# Mutating an antibody Fv against a HicA family toxin

The target is a type II toxin-antitoxin system HicA family toxin from a Chloroflexota bacterium, possibly one domain of it: MDQPIRYRALLELVPHYGVFEDPRRGKGSERLWIRQLPDGSKRSIPVTCHHTGDVVGVGLVKAIRRRLLLTEKDGVPDEEFYARK

The starting antibody Fv: VH: EVQLQESGPSLVKPSQTLSLTCSVTGDPKSRGYWSWIRKFPGNKLEYMGYINSEGSTKYHPSLKSRISITRDTSKNQHYLQLSSVTTEDTATYYCANGNPFYWGEGTLVTVSA VL: DIVLTQSPATLSVTPGDSVSLSCRASQSVNHYLHWYQQKSHESPRLLIKYAKFRESGIPSRFSGSGSGTDFTLSINSVETEDFGMYFCQQSIGFPATFGGGTKLEIK

Co-folded model of the target and the binder:
């Protein structure tokens, strides 16, 4: 079951699944998170930059997991995902 | 824990089709990608291709005319077929889950007259 | 295909020595570089993923570093069970490709 998580914890967690940030230059605080897939393609989702202590809500955590293919359906159980902090 | 076990004949004659089975038990590290990889004498590793959870495949370009990866989801198995083999196809064949890879036990296949 | 070049081909050491193994890519693979250990008569075992993240159950004497084209696997204080082959692999492109390996052997 998805749950909220601190932004800093999320940043430390996602590289274990091959998710890396590629910040865009220009206006706004959005960073592009990219996951490289085995077929040679990429998945990406823009993520607004937050303070490290901010809590990322369940809705955004769900969107990130779905877009980057990190859900239970994709083979990443909730217990495993959140156990990494 | 996922376990991957390859099975099939250890000796195949030139021009025949090499057929291997990968049997999967336990919880996979990735549900999306199931690959075949082979290791030649001399420690060279070659990625051969994958089949994904939707049944789509992608193959190494050098093998594209000779390779087929298929699956039977009811048996938790996926299969490698490599046609028109030569002695240069002698290798240890591995199935693998995910990328980075979690490897099966491997099976040596010798192609010899 | 992205070519990965490992050096040295063979590294002869005494248990307790610290060593570094090199993997260099023909083009940038960003962070998508992984390290495997393969002992005689065994399957490859994932050691380090995404350049620097140790896989669960891997001893802390193993560490990885680098990004882009130049990567290092370090083993601090080699133990007798560490001897064997080490391979790097990239996952940024298709097909995945592997380095030629470094054999770590007892001196």
């Amino acid at each position: 079951m998805d749950q909220p998580i601190r932004y800093r914890a999320l940043l430390e967690l996602v590289p274990h699944y091959g998710v890396f940030e590629d910040p865009r230059r220009g206006k706004g605080s959005e960073r592009l998170w990219i996951r490289q897939l085995p077929d040679g393609s990429k998945r990406s989702i823009p993520v607004t930059c937050h303070h490290t202590g901010d809590v990322v809500g369940v809705g955004l955590v769900k969107a990130i997991r779905r877009r980057l293919l990190l859900t239970e359906k994709d083979g990443v159980p909730d217990e495993e995902f959140y156990a990494r902090k | 824990e996922v376990q991957l076990q390859e099975s099939g004949p250890s000796l195949v004659k030139p021009s025949q089709t090499l057929s291997l089975t990968c049997s999967v038990t336990g919880d996979p590290k990735s549900r999306g990608y199931w690959s075949w990889i082979r290791k030649f004498p001399g420690n060279k590793l070659e990625y051969m291709g994958y089949i994904n959870s939707e049944g789509s495949t992608k193959y190494h370009p050098s093998l594209k005319s000779r390779i087929s990866i298929t699956r039977d989801t009811s048996k938790n198995q996926h299969y490698l077929q490599l046609s028109s083999v030569t002695t240069e196809d002698t290798a240890t064949y591995y199935c693998a889950n995910g990328n980075p890879f979690y490897w099966g036990e491997g099976t040596l296949v010798t192609v010899s007259a | 295909d992205i070519v990965l070049t490992q050096s040295p081909a063979t590294l002869s050491v005494t248990p307790g020595d610290s060593v570094s193994l090199s993997c260099r890519a023909s083009q940038s693979v960003n962070h998508y570089l992984h390290w495997y250990q393969q002992k005689s008569h065994e399957s490859p075992r994932l050691l380090i993923k995404y350049a620097k993240f140790r896989e669960s159950g891997i001893p802390s004497r193993f560490s990885g570093s680098g990004s882009g084209t130049d990567f290092t696997l370090s083993i601090n204080s080699v133990e007798t069970e560490d001897f064997g082959m080490y391979f790097c692999q990239q996952s940024i492109g298709f097909p995945a490709t592997f380095g030629g390996g470094t054999k770590l052997e007892i001196k």

H: and L: mark the antibody's heavy and light chains, and unprefixed residues belong to the target. Numbering is sequential along each chain, not by an antibody scheme.

The light chain covers a helix end and the following loop, Pro15 to Phe20, and reaches the strand residue Gln36. The heavy chain meets the Pro38–Asp39 loop and, farther along, Gly75.

Structures and binding outcomes here are all predictions, untested by experiment. Each step mutates the best design so far, called the reference, and is compared with it.

## Step 1: H:tyrosine 50 to aspartate, L:serine 91 to aspartate

Computed binding goes down sharply, and no reliable pose emerges. In the reference, H:Tyr50 in CDR-H2 rests against Asp39, while L:Ser91 in CDR-L3 grazes Gln36 and Leu37. A carboxylate beside Asp39 could be repelled, and one at L:91 could be costly to bury. The starting design remains the reference.

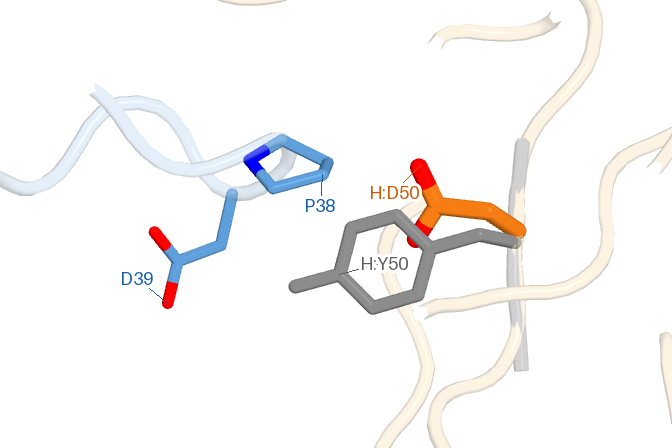
H:tyrosine 50 to aspartate near Pro38 and Asp39, overlaid on the earlier pose, with the old side chain gray, the new orange and target residues blue. Each close-up shows one of several predicted models, with close polar atoms joined by dashes; only those that persist from model to model count as bonds in the text.

## Step 2: L:tyrosine 32 to phenylalanine, L:serine 91 to leucine

The predicted effect is strongly negative, with no dependable pose, and both mutations are dropped. L:Tyr32 in CDR-L1 lies against Gly18, Phe20 and Gln36 and hydrogen-bonds to the backbones of Gly18 and Gln36. Phenylalanine keeps the ring but lacks the hydroxyl, a plausible cause, though L:Leu91 may contribute.

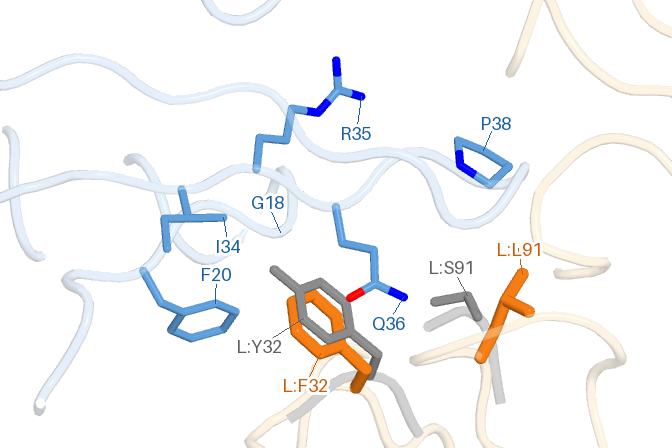
L:tyrosine 32 to phenylalanine and L:serine 91 to leucine, with Gly18, Phe20, Gln36 and Pro38.

## Step 3: H:arginine 31 to lysine, L:tyrosine 32 to glycine

This pair is far inferior by the score and cannot be placed with confidence, so the reference stands. H:Arg31 in CDR-H1 touches Gly75, and lysine preserves its charge. Glycine at L:32 removes both ring and hydroxyl, making it the likelier cause.

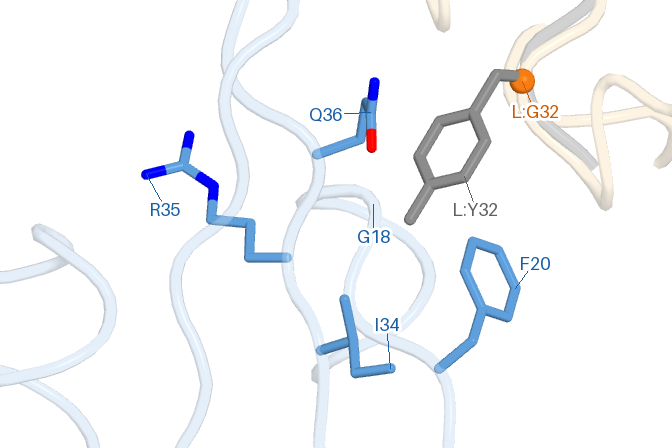
L:tyrosine 32 to glycine, with Gly18, Phe20 and Gln36.

## Step 4: L:tyrosine 32 to phenylalanine, L:tyrosine 50 to alanine

These mutations are predicted to weaken binding greatly and are discarded. L:Tyr50 in CDR-L2 spreads across His16, Tyr17, Gly18 and Phe20, a surface that alanine's methyl group cannot cover. With the L:32 hydroxyl also gone, either loss could account for the uncertain pose.

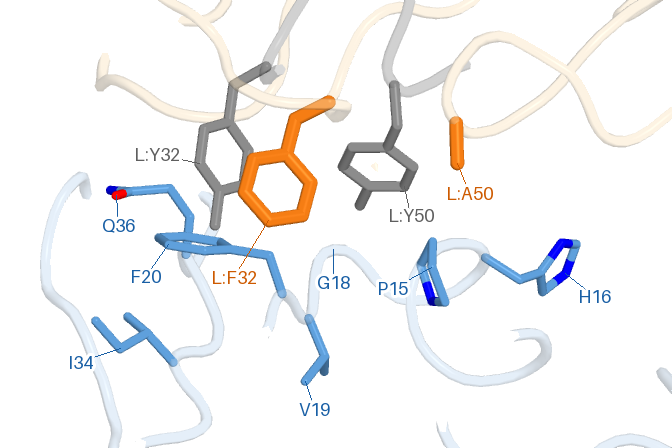
L:tyrosine 32 to phenylalanine and L:tyrosine 50 to alanine, with His16, Gly18, Phe20 and Gln36.

## Step 5: H:arginine 31 to threonine, H:tyrosine 50 to arginine, L:isoleucine 92 to histidine

Computed binding goes down, leaving the reference unchanged. H:Thr31 loses Gly75, and H:Arg50 only brushes Asp39 despite their opposite charges. In CDR-L3, L:His92 keeps isoleucine's backbone hydrogen bond to Gln36 but not its packing. The unmutated L:Tyr32 also loses its bond to Gln36, so the damage appears to be distributed.

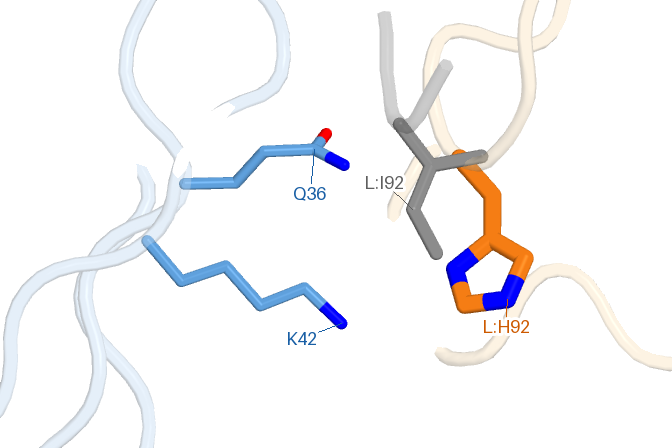
L:isoleucine 92 to histidine, with Gln36 and Lys42.

## Step 6: H:glycine 32 to serine, H:glutamate 54 to arginine, L:isoleucine 92 to asparagine

Predicted binding is about the same, and nothing is adopted. H:32 in CDR-H1 and H:54 in CDR-H2 make no lasting target contact before or after. L:Asn92 gives up the hydrogen bond and most contact with Gln36, which suggests that isoleucine's interactions are dispensable.

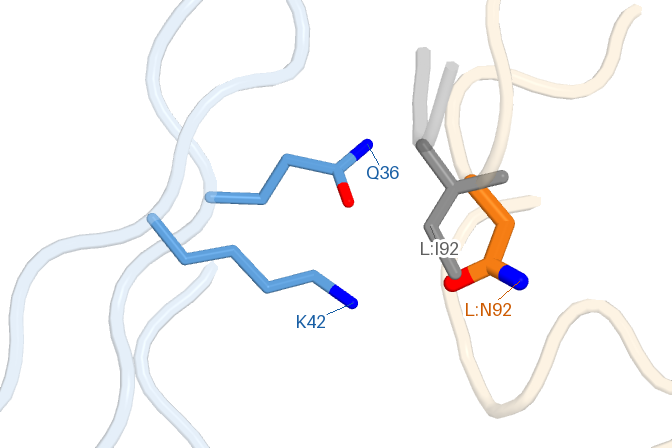
L:isoleucine 92 to asparagine, with Gln36 and Lys42.

## Step 7: H:glycine 32 to arginine, H:tyrosine 50 to phenylalanine

The predicted effect is positive, and this variant becomes the reference. H:Arg32 reaches where neither glycine nor serine does, settling against Leu69 and Asp74 and forming a salt bridge with Asp74. H:Phe50 meets Asp39 as tyrosine did. The new charge pair is the likelier source of the gain, although neither mutation is tested alone.

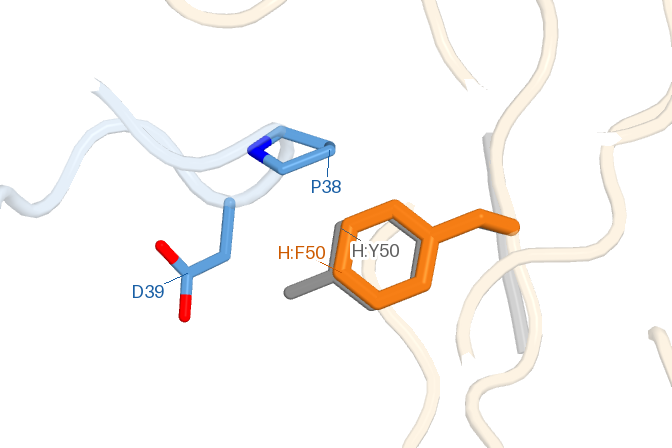
H:tyrosine 50 to phenylalanine, with Pro38 and Asp39.

## Step 8: H:phenylalanine 50 to tyrosine, L:histidine 31 to asparagine, L:phenylalanine 94 to valine

Computed binding goes down steeply, so the step 7 design stays. The restored H:Tyr50 still touches Asp39. However, L:Asn31 in CDR-L1 loses histidine's contact with Phe20, and L:Val94 in CDR-L3 only skims the loop where phenylalanine lay against Asp39.

Packing also disappears between H:Arg31 and Gly75, H:Arg32 and Asp74, and L:Tyr50 and Phe20. Replacing these rings with smaller groups may loosen the whole fit.

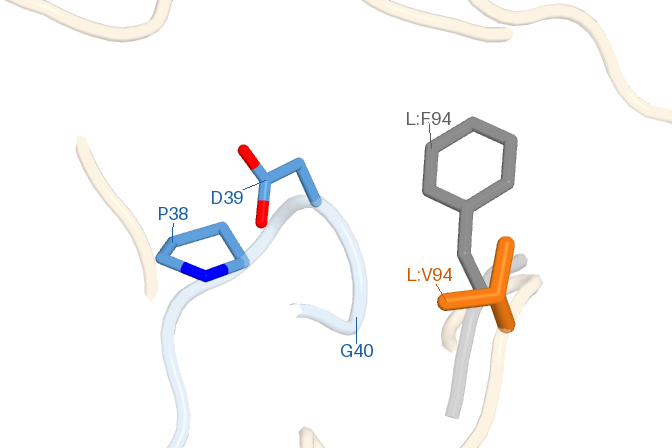
L:phenylalanine 94 to valine, with Pro38, Asp39 and Gly40.

## Step 9: H:serine 53 to arginine, L:phenylalanine 53 to leucine

This pair is superior by the score and is carried forward. In CDR-H2, serine has no stable target contact, whereas the longer H:Arg53 hydrogen-bonds to the Lys73 backbone. In CDR-L2, L:Leu53 covers Pro15 and His16 as phenylalanine did, so an aromatic ring seems unnecessary there. The added bond plausibly explains the gain.

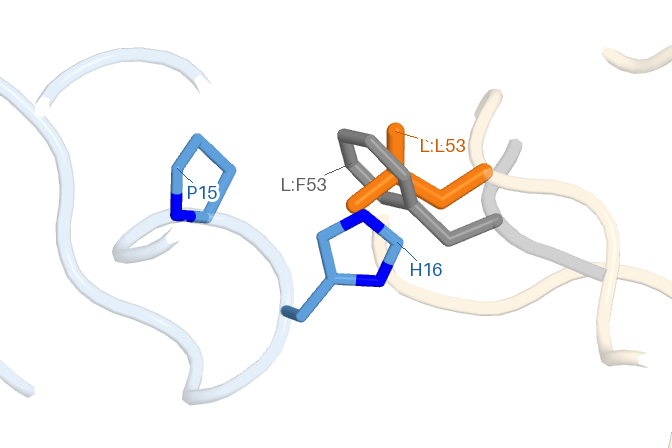
L:phenylalanine 53 to leucine, with Pro15 and His16.

## Step 10: H:phenylalanine 50 to serine, L:isoleucine 92 to glutamine, L:phenylalanine 94 to glutamine

The trio is predicted to weaken binding and is set aside. H:Ser50 loses Asp39, L:Gln92 retains only its backbone bond to Gln36, and L:Gln94 trades packing for a hydrogen bond to the Asp39 backbone.

Elsewhere, H:Tyr33 gains contact with Asp39, and the L:Ser91 backbone bonds to Gln36. But H:Arg32 loses its packing on Asp74, and L:Tyr32 loses its packing on Gly18 and its bond to Gln36. The new interactions apparently do not repay these losses.

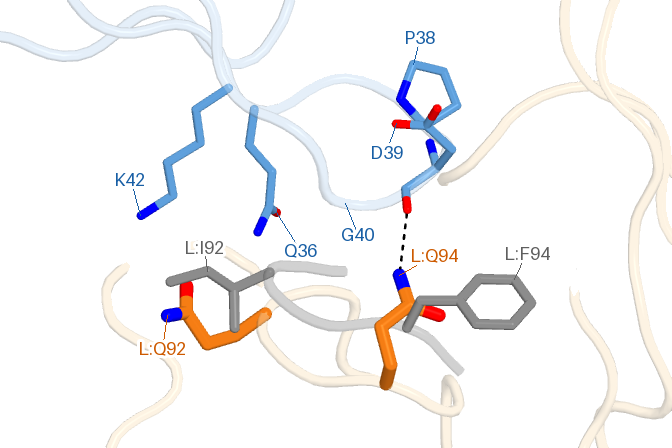
L:isoleucine 92 to glutamine and L:phenylalanine 94 to glutamine, with Gln36, Pro38 and Asp39.

## Step 11: H:tyrosine 33 to asparagine, L:isoleucine 92 to valine

The variant is inferior by the score, and the reference holds. H:Asn33 in CDR-H1 still meets Pro38, and L:Val92 keeps both the packing and the backbone bond at Gln36. The contacts do not explain the decline, though both new side chains offer less surface.

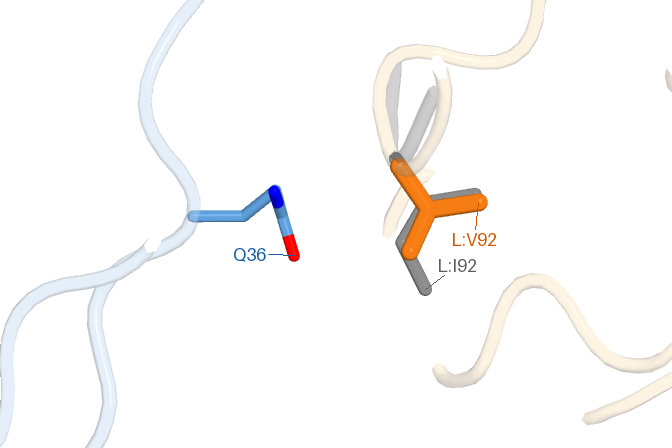
L:isoleucine 92 to valine, beside Gln36.

## Step 12: H:lysine 58 to isoleucine, L:tyrosine 50 to threonine, L:leucine 53 to glycine

The predicted effect is heavily negative, no convincing pose is found, and none of these is kept. H:Lys58 in CDR-H2 hydrogen-bonds to the Asp39 backbone, which an isoleucine side chain cannot do. The light-chain mutations strip away much of the cover over Pro15 to Phe20. Any of these losses could matter.

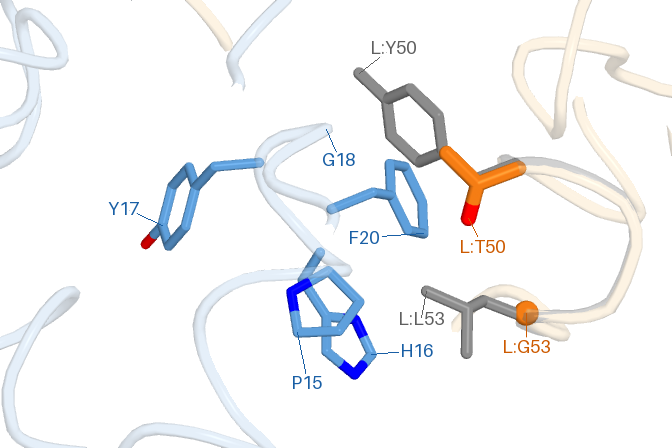
L:tyrosine 50 to threonine and L:leucine 53 to glycine, overlaid on the earlier pose near Pro15, His16, Tyr17 and Phe20.

## Step 13: H:arginine 31 to glycine, L:tyrosine 32 to leucine, L:isoleucine 92 to leucine

Computed binding goes down by a wide margin, with the pose unresolved, so the reference is retained. H:Gly31 has no side chain to offer Gly75, while leucine at L:92 is a conservative change beside Gln36. Suspicion falls mainly on L:Leu32, which is hydrophobic but cannot reproduce tyrosine's side-chain hydrogen bonding.

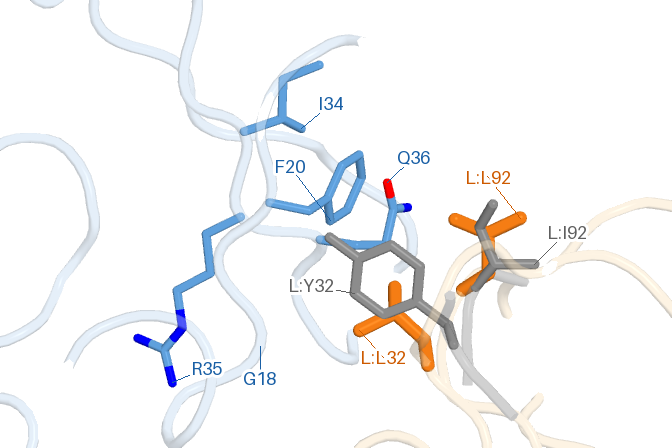
L:tyrosine 32 to leucine and L:isoleucine 92 to leucine, with Gly18, Phe20 and Gln36.

## Step 14: H:asparagine 99 to phenylalanine, L:serine 91 to histidine

The predicted effect is neutral, and the step 9 design remains the reference. H:Phe99 in CDR-H3 contacts Pro38 as asparagine did, and L:His91 now reaches that proline too. H:Arg31 gains contact with Pro77 and a salt bridge with Glu80, while H:Arg32 bonds to the Asp74 backbone. Why these additions bring no gain is unclear.

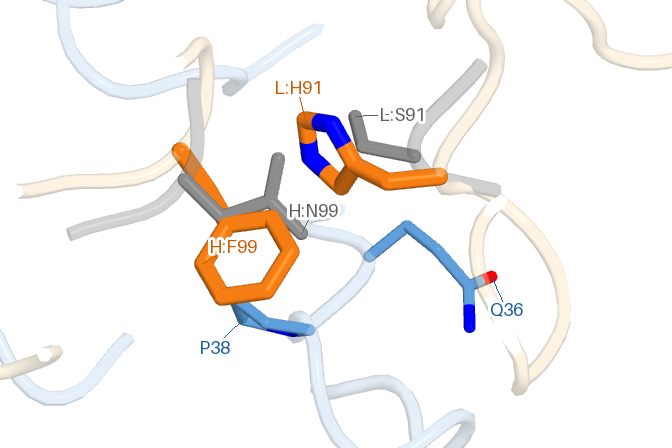
L:serine 91 to histidine and H:asparagine 99 to phenylalanine, with Gln36 and Pro38.

## Step 15: H:arginine 31 to lysine, L:tyrosine 50 to aspartate

Far inferior by the score, this pair yields no trustworthy pose and is dropped. Aspartate puts a short, charged group where a broad ring covered His16 to Phe20. That seems more disruptive than lysine near Gly75, although H:Lys31 also appears in step 3 and cannot be cleared.

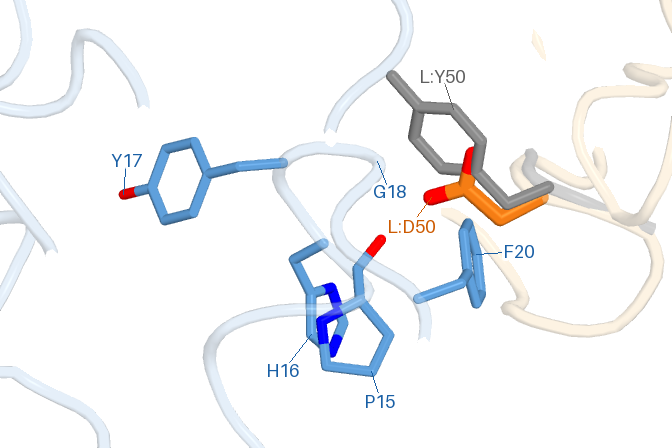
L:tyrosine 50 to aspartate, overlaid on the earlier pose near His16, Tyr17, Gly18 and Phe20.

## Step 16: H:arginine 32 to lysine, L:tyrosine 32 to histidine, L:phenylalanine 94 to glutamine

These mutations are predicted to weaken binding severely, and the reference stays. Without a credible pose, the reasons are tentative. H:Lys32 could still pair with Asp74, and L:Gln94, which removes a ring from Asp39, allowed a pose in step 10. L:His32 is aromatic and polar, but probably too short to bond where tyrosine does.

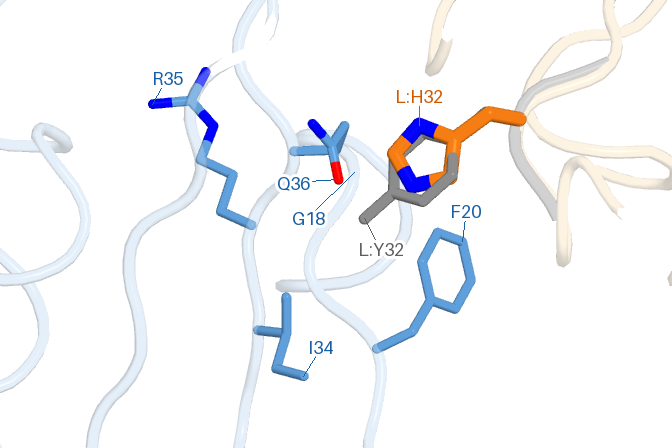
L:tyrosine 32 to histidine, overlaid on the earlier pose near Gly18, Phe20 and Gln36.

## Step 17: H:phenylalanine 101 to glutamate, L:serine 91 to histidine, L:isoleucine 92 to glutamate

Computed binding goes up, and all three mutations enter the reference. L:His91 fits against Gln36 and Pro38 and hydrogen-bonds to the Gln36 backbone. L:Glu92 exchanges isoleucine's Gln36 contacts for a salt bridge with Lys42, and H:Tyr33 gains packing and a hydrogen bond with Asp39.

H:101 in CDR-H3 has no persistent target contact either way. Since L:His91 brought no net gain in step 14, the salt bridge is an attractive explanation, but the mutations may cooperate.

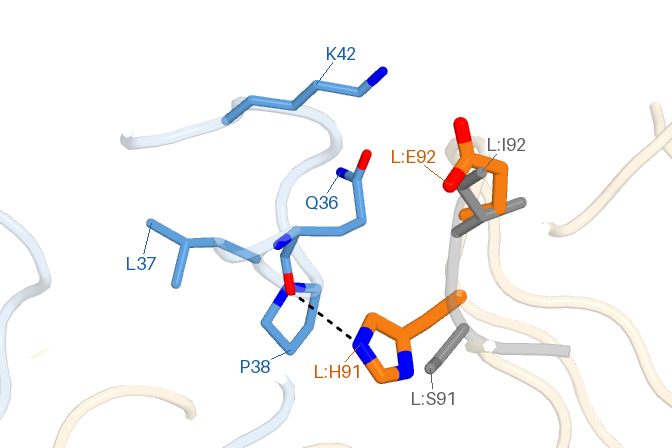
L:serine 91 to histidine and L:isoleucine 92 to glutamate, with Gln36, Pro38 and Lys42.

## Step 18: H:arginine 53 to lysine, L:tyrosine 50 to phenylalanine

Computed binding holds level, so neither mutation is taken up. In the current reference, H:Arg53 also rests against Lys73 and forms a salt bridge with Asp74. Lysine keeps only the bond to the Lys73 backbone. L:Phe50 preserves tyrosine's contacts from His16 to Phe20, suggesting that this position needs the ring but not the hydroxyl.

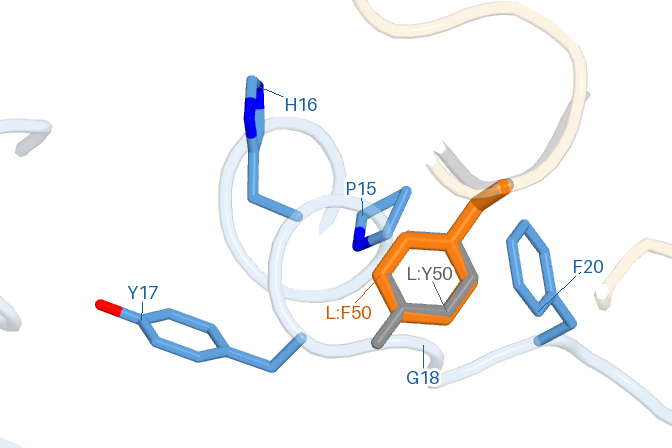
L:tyrosine 50 to phenylalanine, with His16, Tyr17, Gly18 and Phe20.

## The resulting design

The best design is that of step 17, which also carries the mutations of steps 7 and 9. Its modelled interface is confident, and it is far superior to the start by the score.

Its sequences: VH: EVQLQESGPSLVKPSQTLSLTCSVTGDPKSRRYWSWIRKFPGNKLEYMGFINREGSTKYHPSLKSRISITRDTSKNQHYLQLSSVTTEDTATYYCANGNPEYWGEGTLVTVSA VL: DIVLTQSPATLSVTPGDSVSLSCRASQSVNHYLHWYQQKSHESPRLLIKYAKLRESGIPSRFSGSGSGTDFTLSINSVETEDFGMYFCQQHEGFPATFGGGTKLEIK

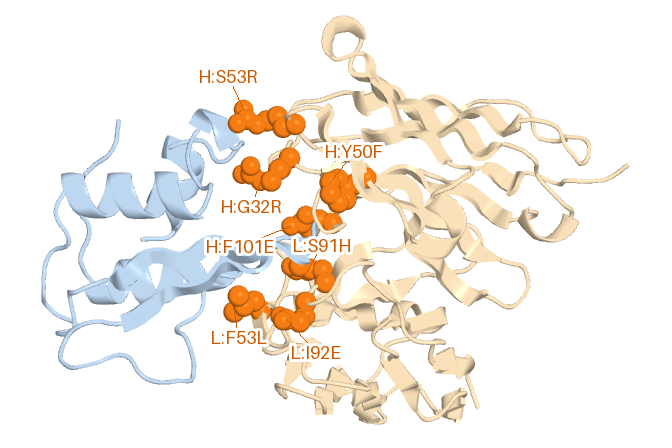
The whole final complex, with the target pale blue, the binder pale orange and side chains that differ from the start as orange spheres.

## What this target wants from a binder

Over Pro15 to Phe20, the predictions favor aromatic cover. Tyrosine at L:32 ties together the Gly18 and Gln36 backbones, and every variant replacing it loses its pose, though always alongside other mutations. L:50 accepts tyrosine or phenylalanine, L:53 accepts leucine or phenylalanine, and L:His31 adds contact with Phe20.

Around Gln36 to Asp39, they favor rings at H:33, H:50 and L:94, with histidine at L:91 and lysine at H:58 supplying hydrogen bonds to the target backbone.

At the edges, predicted gains accompany long side chains that reach unused partners: arginine at H:32 for Asp74, arginine or lysine at H:53 for the Lys73 backbone, and glutamate at L:92 for Lys42.

The predictions argue against replacing L:Tyr32, putting small side chains at L:50, or removing the rings around Asp39, even in exchange for a hydrogen bond or an opposite charge.